Q: The target is a bacterial antibiotic biosynthesis monooxygenase, and the site mixes hydrophobic side chains, exposed backbone and charges of both signs. How can a nanobody cover the greasy parts while satisfying the polar groups it hides from water?

The target sequence is MIARHWRGWTTPENADAYESLLLTHILPGIEKIEGHCGGYLLRKDEPSEVEFIVLNLFDSLDAVKRFAGPDYSVALFEPEALALLSRVETAASHYEVRRAGSSDPDGK

The starting nanobody, numbered sequentially along its chain, is QLQLVESGGGLVQAGGSLRLSCTASGSDFLMGWFRQGPGKEREFVAYIIVKTGSTYYADSVKGRFTISRDNAKNTLYLQMNSLKSEDTAVYYCAAIGDKPRSPLVWGKGTRVTVSS

Modelled complex:
């Protein structure tokens, strides 16, 4: 399982519009990719800037490539997101998931 | 500091062509064009990912506008063909630098007026 981590920032004024774009358009599109296993949208409000972390879980690197293409570390942007973002990471980071903790009845 | 310099705007007749230029002073990850028409919000026109050469266009300009970049000159171009009155706007160059956590930087804009 691969975790894809990306960060972006908005002004406080644009934060709610950007979150809405993520929840209603961008994330639903990513969730349809074969091998997508879940994810998190994290938000941190600061006085001059709002930070968003987009964390998506994929079952394999091939699943990541289905979303991001062969140069999968390069960040991708929906055009409407560019109008709302103030600062961005230009690359996404990828991590091998070693343990996903849960209270799964099947596991214990 | 603002590091983007746009040029090439002007008055053109409908059906005509114009080429916009934007020179950046640094290494870029993404460069693009946005526009703001009279009484309208700023809208996306096109962008290019510098590393991959991948291009993206708004539906309203597909087939008429071409975005390109001269890597040696660090210059972004927008070739605008078959211009319509609806294309009248201030056109803004935008860029993201290639450093991690780069700001989105905007030019001051260049005016394009399409007369009928």
């Amino acid at each position: 399982m691969i975790a894809r981590h990306w960060r972006g920032w908005t002004t406080p004024e644009n934060a709610d519009a950007y979150e809405s774009l993520l929840l209603t358009h961008i994330l639903p599109g990513i969730e349809k990719i074969e091998g997508h296993c879940g994810g998190y949208l994290l938000r941190k409000d600061e006085p001059s800037e709002v930070e968003f972390i987009v964390l998506n879980l994929f079952d394999s690197l091939d699943a990541v490539k289905r979303f991001a293409g062969p140069d999968y570390s390069v960040a991708l942007f929906e055009p409407e997101a560019l109008a709302l973002l103030s600062r961005v990471e230009t690359a996404a980071s990828h991590y091998e998931v070693r343990r996903a903790g849960s209270s799964d009845p099947d596991g214990k | 500091q603002l590091q983007l310099v746009e040029s090439g705007g002007g008055l053109v007749q409908a059906g005509g062509s114009l080429r916009l230029s934007c020179t950046a002073s640094g290494s870029d990850f993404l460069m693009g064009w946005f526009r703001q028409g009279p009484g309208k919000e700023r809208e996306f026109v096109a962008y290019i990912i510098v590393k991959t050469g991948s291009t993206y266009y708004a539906d309203s300009v597909k087939g008429r506008f071409t975005i390109s970049r001269d890597n040696a000159k660090n210059t972004l171009y927008l070739q605008m063909n078959s211009l319509k009155s609806e294309d009248t706007a201030v056109y803004y160059c935008a860029a993201i630098g290639d450093k991690p956590r780069s700001p989105l930087v905007w030019g001051k804009g260049t005016r394009v007026t399409v007369s009928s």

A: At the start, binder Phe29 lies against target Val74, Ala75, Phe77 and Thr90, while binder Phe34, Phe44 and Tyr47 cover the target helix bearing Pro79 and Leu82. Binder Ile96 touches target Val88, and binder Ser102 and Leu104 pair their backbones with the same strand. All structures and outcomes here are computed rather than measured, so real binding may differ.

Q: What does I49Y do to this nanobody?

A: The variant ranks higher and becomes the template, the design on which further substitutions are made. Ile49 only grazes target Val74, whereas Tyr49 hydrogen-bonds to the backbone of target Ala75, probably thanks to its reach and hydroxyl group. Binder Lys99 and Pro100 also gain hydrogen bonds to target Thr90, although some packing and the salt bridge from binder Lys51 to target Asp71 are lost.

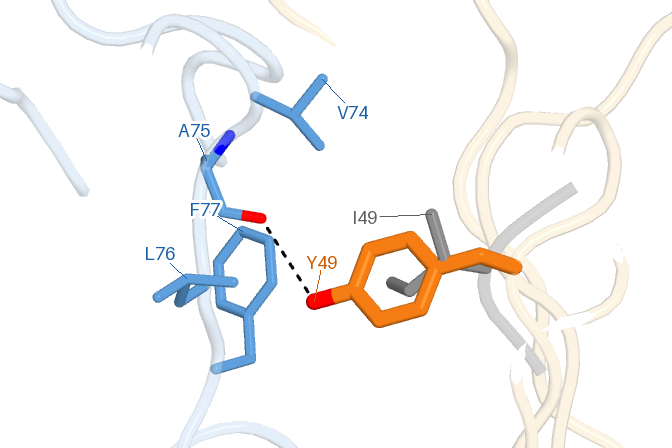
I49Y beside target Val74, Ala75 and Phe77, with the old side chain gray, the new one orange and the target's residues blue. Throughout, dashed lines are the polar contacts of just the one model drawn; the text goes by what most predictions agree on, which may be fewer bonds.

Q: And S102E?

A: Predicted affinity decreases. Serine and glutamate make the same backbone hydrogen bond with target Val88, so the contacts leave the drop unexplained.

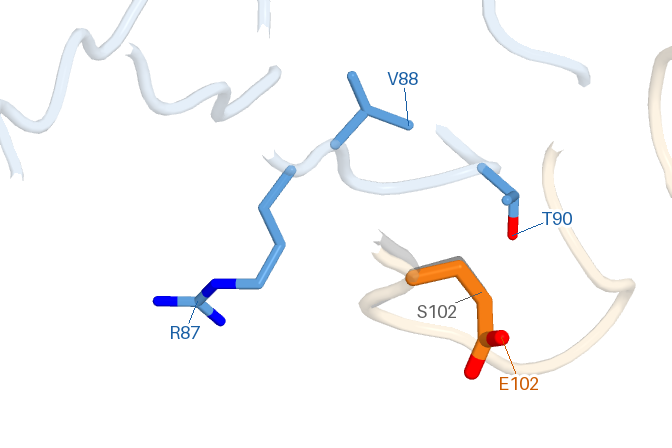
S102E with target Arg87, Val88 and Thr90.

Q: How does I96F fare?

A: It ranks far lower. In the template, Ile96 rests against target Phe77 and Val88; phenylalanine keeps Val88 but trades Phe77 for Leu82. Binder Leu104 loses its own contact with that leucine, and Lys99 and Pro100 lose their bonds to target Thr90. The ring seems too bulky to fit without disturbing its neighbors.

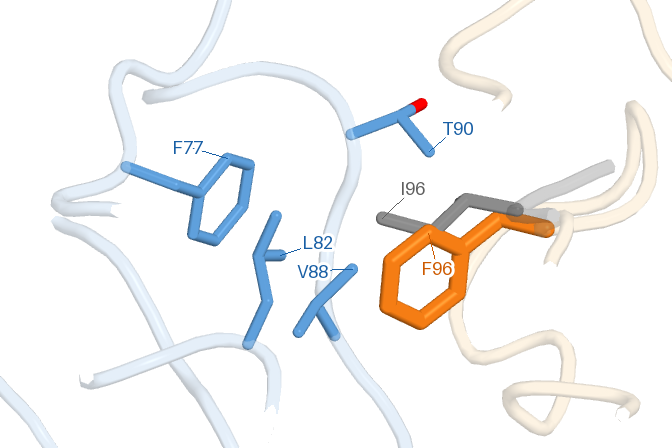
I96F among target Phe77, Leu82, Val88 and Thr90.

Q: What about F29W?

A: Predicted affinity decreases sharply. Trp29 still meets target Phe77 and Thr90 but gives up Val74, and binder Lys99 loses its hydrogen bond. Phenylalanine's shape apparently suits this patch better than the larger indole.

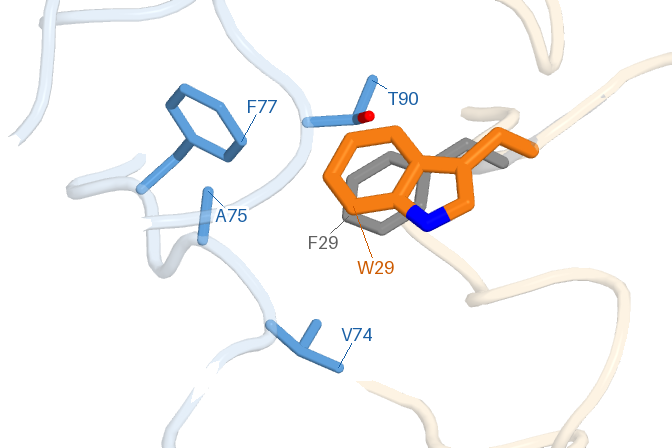
F29W against target Val74, Phe77 and Thr90.

Q: What happens with I96W and R101K together?

A: The pair ranks far lower, and the nanobody cannot be placed reliably. In the template, Arg101 lies on target Trp9 and forms a salt bridge with target Glu89. Bulk at 96 is a plausible cause, given I96F, but the two effects cannot be separated.

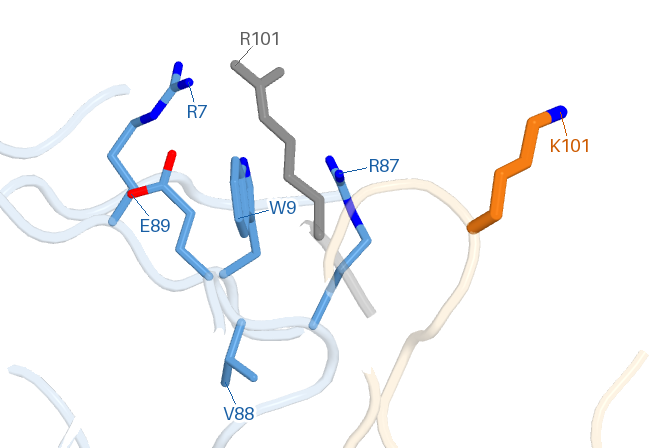
R101K, laid onto the template's pose, near target Arg7, Trp9 and Glu89.

Q: And Y49W?

A: This variant ranks lower. Tryptophan leans on target Phe77 but drops the hydrogen bond to target Ala75. Even added packing by binder Leu30 and Tyr56 does not compensate, which suggests that tyrosine's bond to the backbone is worth more than extra surface.

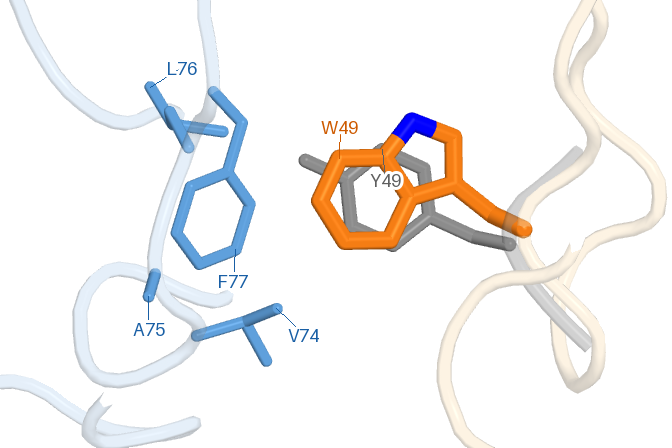
Y49W beside target Val74, Ala75, Leu76 and Phe77.

Q: What comes of combining F29N, K99Q and L104N?

A: Predicted affinity decreases greatly, and no dependable binding arrangement emerges. Leu104 normally nestles against target Leu82, Leu85 and Val88. Putting polar asparagines there and at 29 probably removes two hydrophobic anchors, though no single substitution can be blamed.

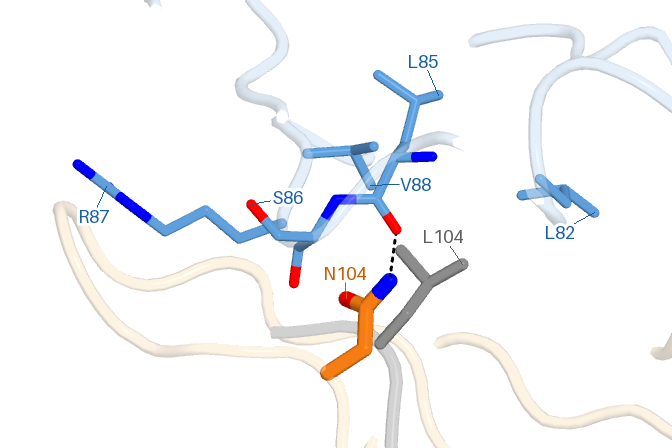
L104N among target Leu82, Leu85, Ser86 and Val88.

Q: How does S102W compare with the template?

A: It ranks lower. Trp102 keeps the backbone bond with target Val88 and adds packing on target Thr90, but binder Lys99 and Pro100 lose their bonds to that threonine. Binder Arg101 also shifts its packing from target Trp9 to Arg87. The indole may be crowding the loop.

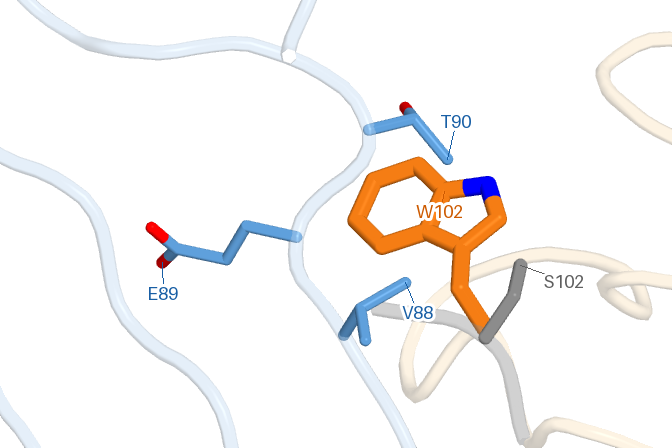
S102W with target Val88, Glu89 and Thr90.

Q: What does I96K do?

A: It ranks far lower, with no trustworthy placement. A likely reason is the cost of burying a charge where isoleucine meets the nonpolar target residues Phe77 and Val88.

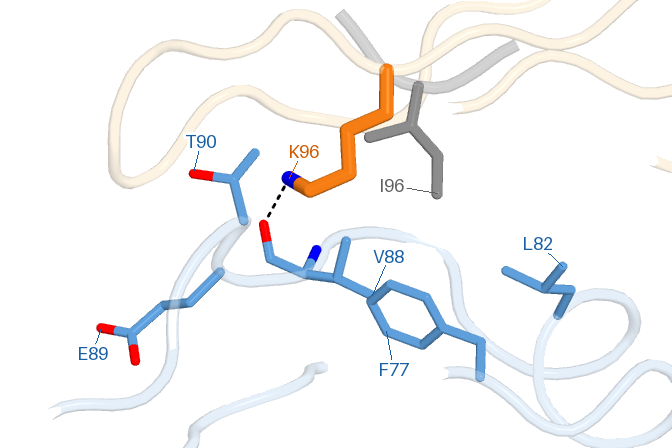
I96K near target Phe77, Leu82, Val88 and Glu89.

Q: And D98Y with R101W and L104V?

A: Predicted affinity decreases steeply. Residue 98 only skims target Thr90 either way. Trp101 lies against target Arg7, Trp9 and Glu89, with a hydrogen bond replacing the salt bridge. The shorter Val104 keeps its backbone bond to target Ser86 but no longer reaches target Leu82 or Val88. Either of these changes could contribute.

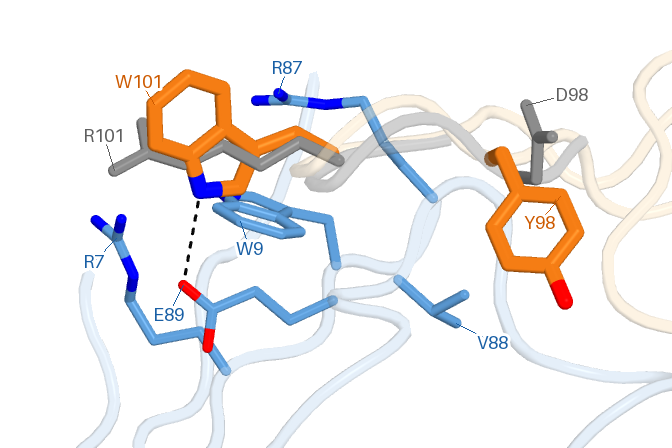
R101W and D98Y, with target Arg7, Trp9, Arg87 and Glu89.

Q: What about K99Q with S102T?

A: The variant ranks lower. Gln99 loses the hydrogen bond to target Thr90, while Thr102 keeps its pairing with target Val88. Because the lost bond involves backbone, either substitution might act by shifting the loop. The template still carries only I49Y.

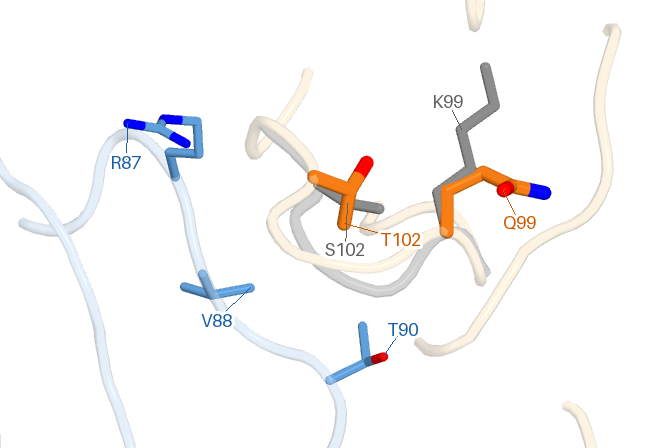
S102T and K99Q near target Arg87, Val88 and Thr90.

Q: How does R101E fare?

A: Predicted affinity increases, and this becomes the template. Arg101 pairs with target Glu89 but sits close to the positive target Arg7. Glu101 forms salt bridges with target Arg7 and Arg87 and still rests on Trp9. It now has Glu89 as a like-charged neighbor, but the arginines appear to outweigh that repulsion.

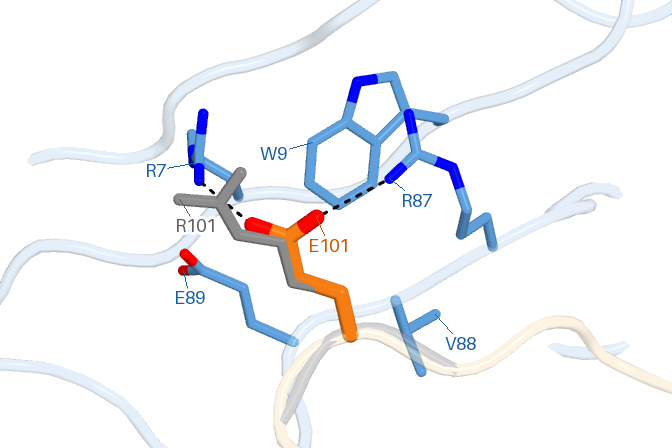
R101E among target Arg7, Trp9, Arg87 and Glu89.

Q: What does I96K do on this template?

A: Again it ranks far lower, and its position on the target is uncertain. The charge reversal at 101 evidently does not make lysine acceptable beside target Phe77 and Val88.

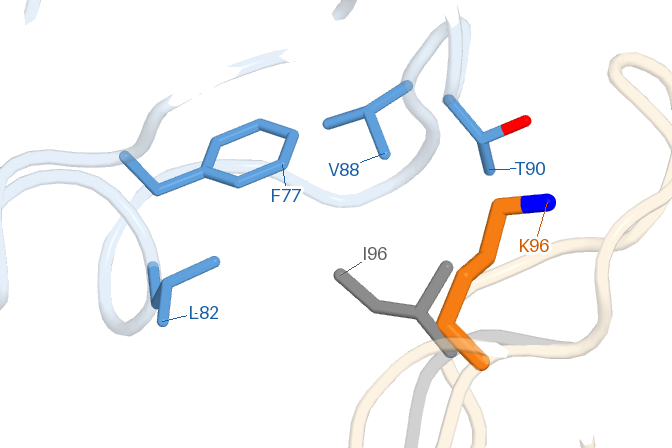
I96K with target Phe77, Leu82, Val88 and Thr90.

Q: And T52S, S102G and P103N together?

A: The variant ranks higher, and all three carry forward. Residue 52 has no stable target contact before or after, Gly102 keeps the bond with target Val88, and residue 103 stays at the fringe of target Ser86 and Arg87. Binder Leu104 gains packing on Ser86. Replacing proline and adding glycine may let the loop settle against the strand, but no substitution is tested alone.

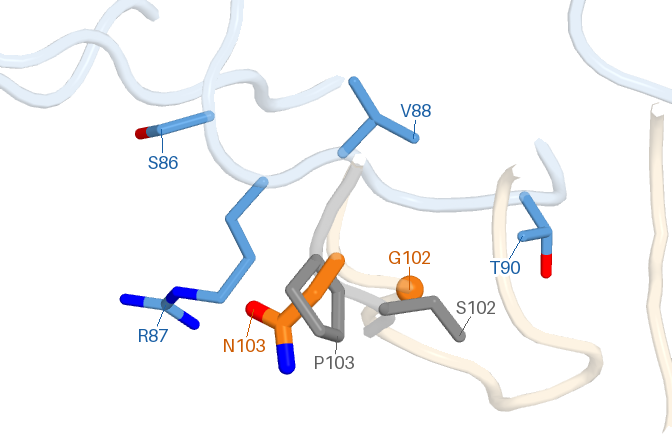
S102G and P103N along target Ser86, Arg87 and Val88.

Q: What happens with F29N and G102D?

A: There is a large decrease in predicted affinity, with no well-defined complex. The variant removes the ring covering target Val74 and Thr90 and adds a charge near target Val88. Both resemble earlier unfavorable variants, and their shares are unknown.

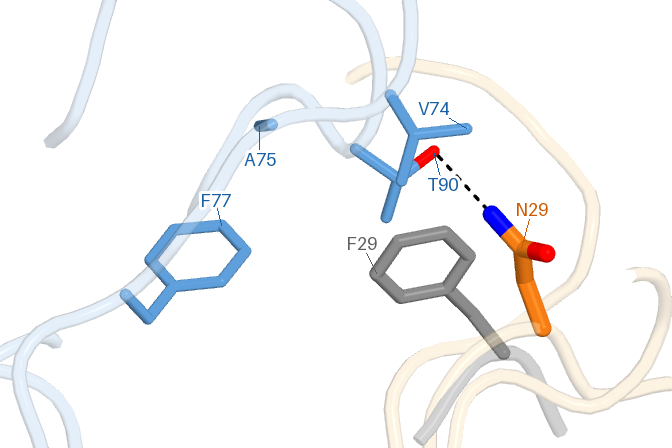
F29N beside target Val74, Phe77 and Thr90.

Q: What about G97E with N103D?

A: This pair ranks higher and joins the template. Contact remains marginal, for 97 with target Thr90 and for 103 with target Ser86 and Arg87. Meanwhile binder Tyr49 moves its hydrogen bond from the backbone of target Ala75 to that of Phe77. Extra negative charge near Arg87 might help, but no new salt bridge appears, and the contacts do not clearly explain the gain.

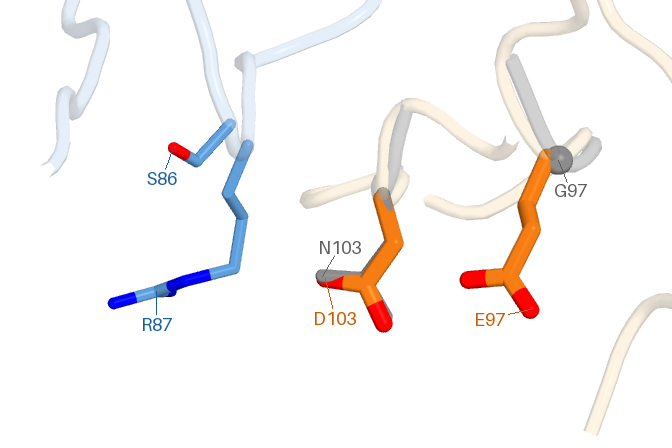
N103D and G97E, with target Ser86 and Arg87.

Q: How do L30F and L104V fare together?

A: Predicted affinity decreases. Phe30 packs against target Leu82, which Leu30 only brushes, but Val104 loses target Leu82 and Val88. Binder Tyr47 also loses its hydrogen bond to target Phe77 and its contact with Leu82. These losses seem to outweigh the gains, including new contacts from binder Tyr49 and Ile96.

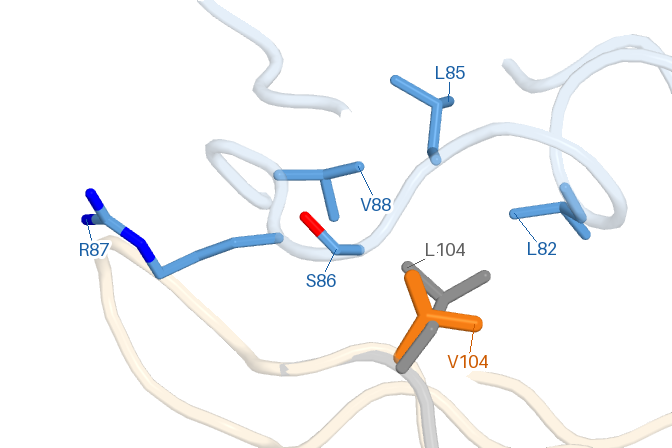
L104V among target Leu82, Leu85, Ser86 and Val88.

Q: And F29L with Y47D?

A: The variant ranks lower. Leu29 retains target Thr90 but loses Val74 and Phe77. Asp47 hardly reaches target Leu82, giving up tyrosine's packing on the helix and its bond to the Phe77 backbone. Binder Leu30 and Ile96 pick up some packing, apparently too little to replace the two rings.

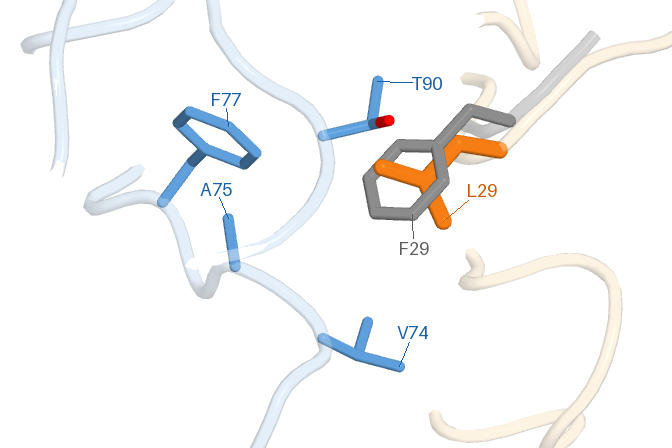
F29L beside target Val74, Ala75, Phe77 and Thr90.

Q: Which design ranks highest overall?

A: The template carrying I49Y, T52S, G97E, R101E, S102G and P103D relative to the start. It ranks far higher than the starting nanobody, and its interface is predicted with confidence.

Its sequence is QLQLVESGGGLVQAGGSLRLSCTASGSDFLMGWFRQGPGKEREFVAYIYVKSGSTYYADSVKGRFTISRDNAKNTLYLQMNSLKSEDTAVYYCAAIEDKPEGDLVWGKGTRVTVSS

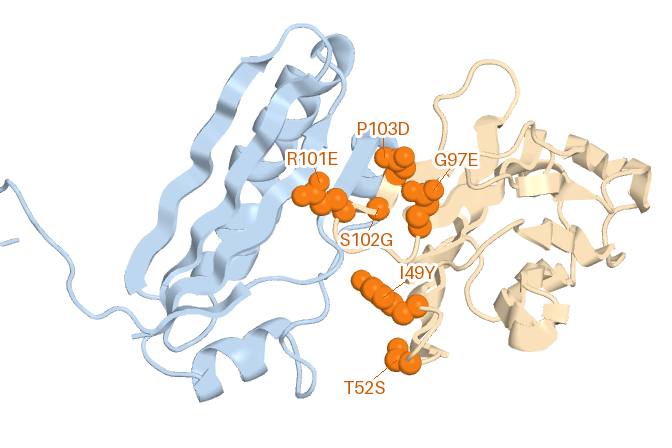
The final complex, with the target pale blue, the binder pale orange and side chains that differ from the start as orange spheres.

Q: So what does this target want from a binder?

A: The predictions favor closely fitted hydrophobic side chains: Phe29 over target Val74, Phe77 and Thr90, Ile96 against target Phe77 and Val88, and Leu104 on target Leu82, Leu85 and Val88. Tyrosines at binder 47 and 49 combine packing with hydrogen bonds to the target loop's backbone.

Along the strand, they favor backbone pairing from binder 100, 102 and 104 to target Thr90, Val88 and Ser86, with a small residue at 102 and glutamate at 101 facing target Arg7 and Arg87. Acidic residues at binder 97 and 103 are favored as a pair.

They disfavor an aromatic ring or lysine at binder 96, tryptophan at 29, 49 or 102, and glutamate at 102. Smaller or more polar replacements at 29, 47 and 104 also look best avoided, although that evidence comes only from combined substitutions.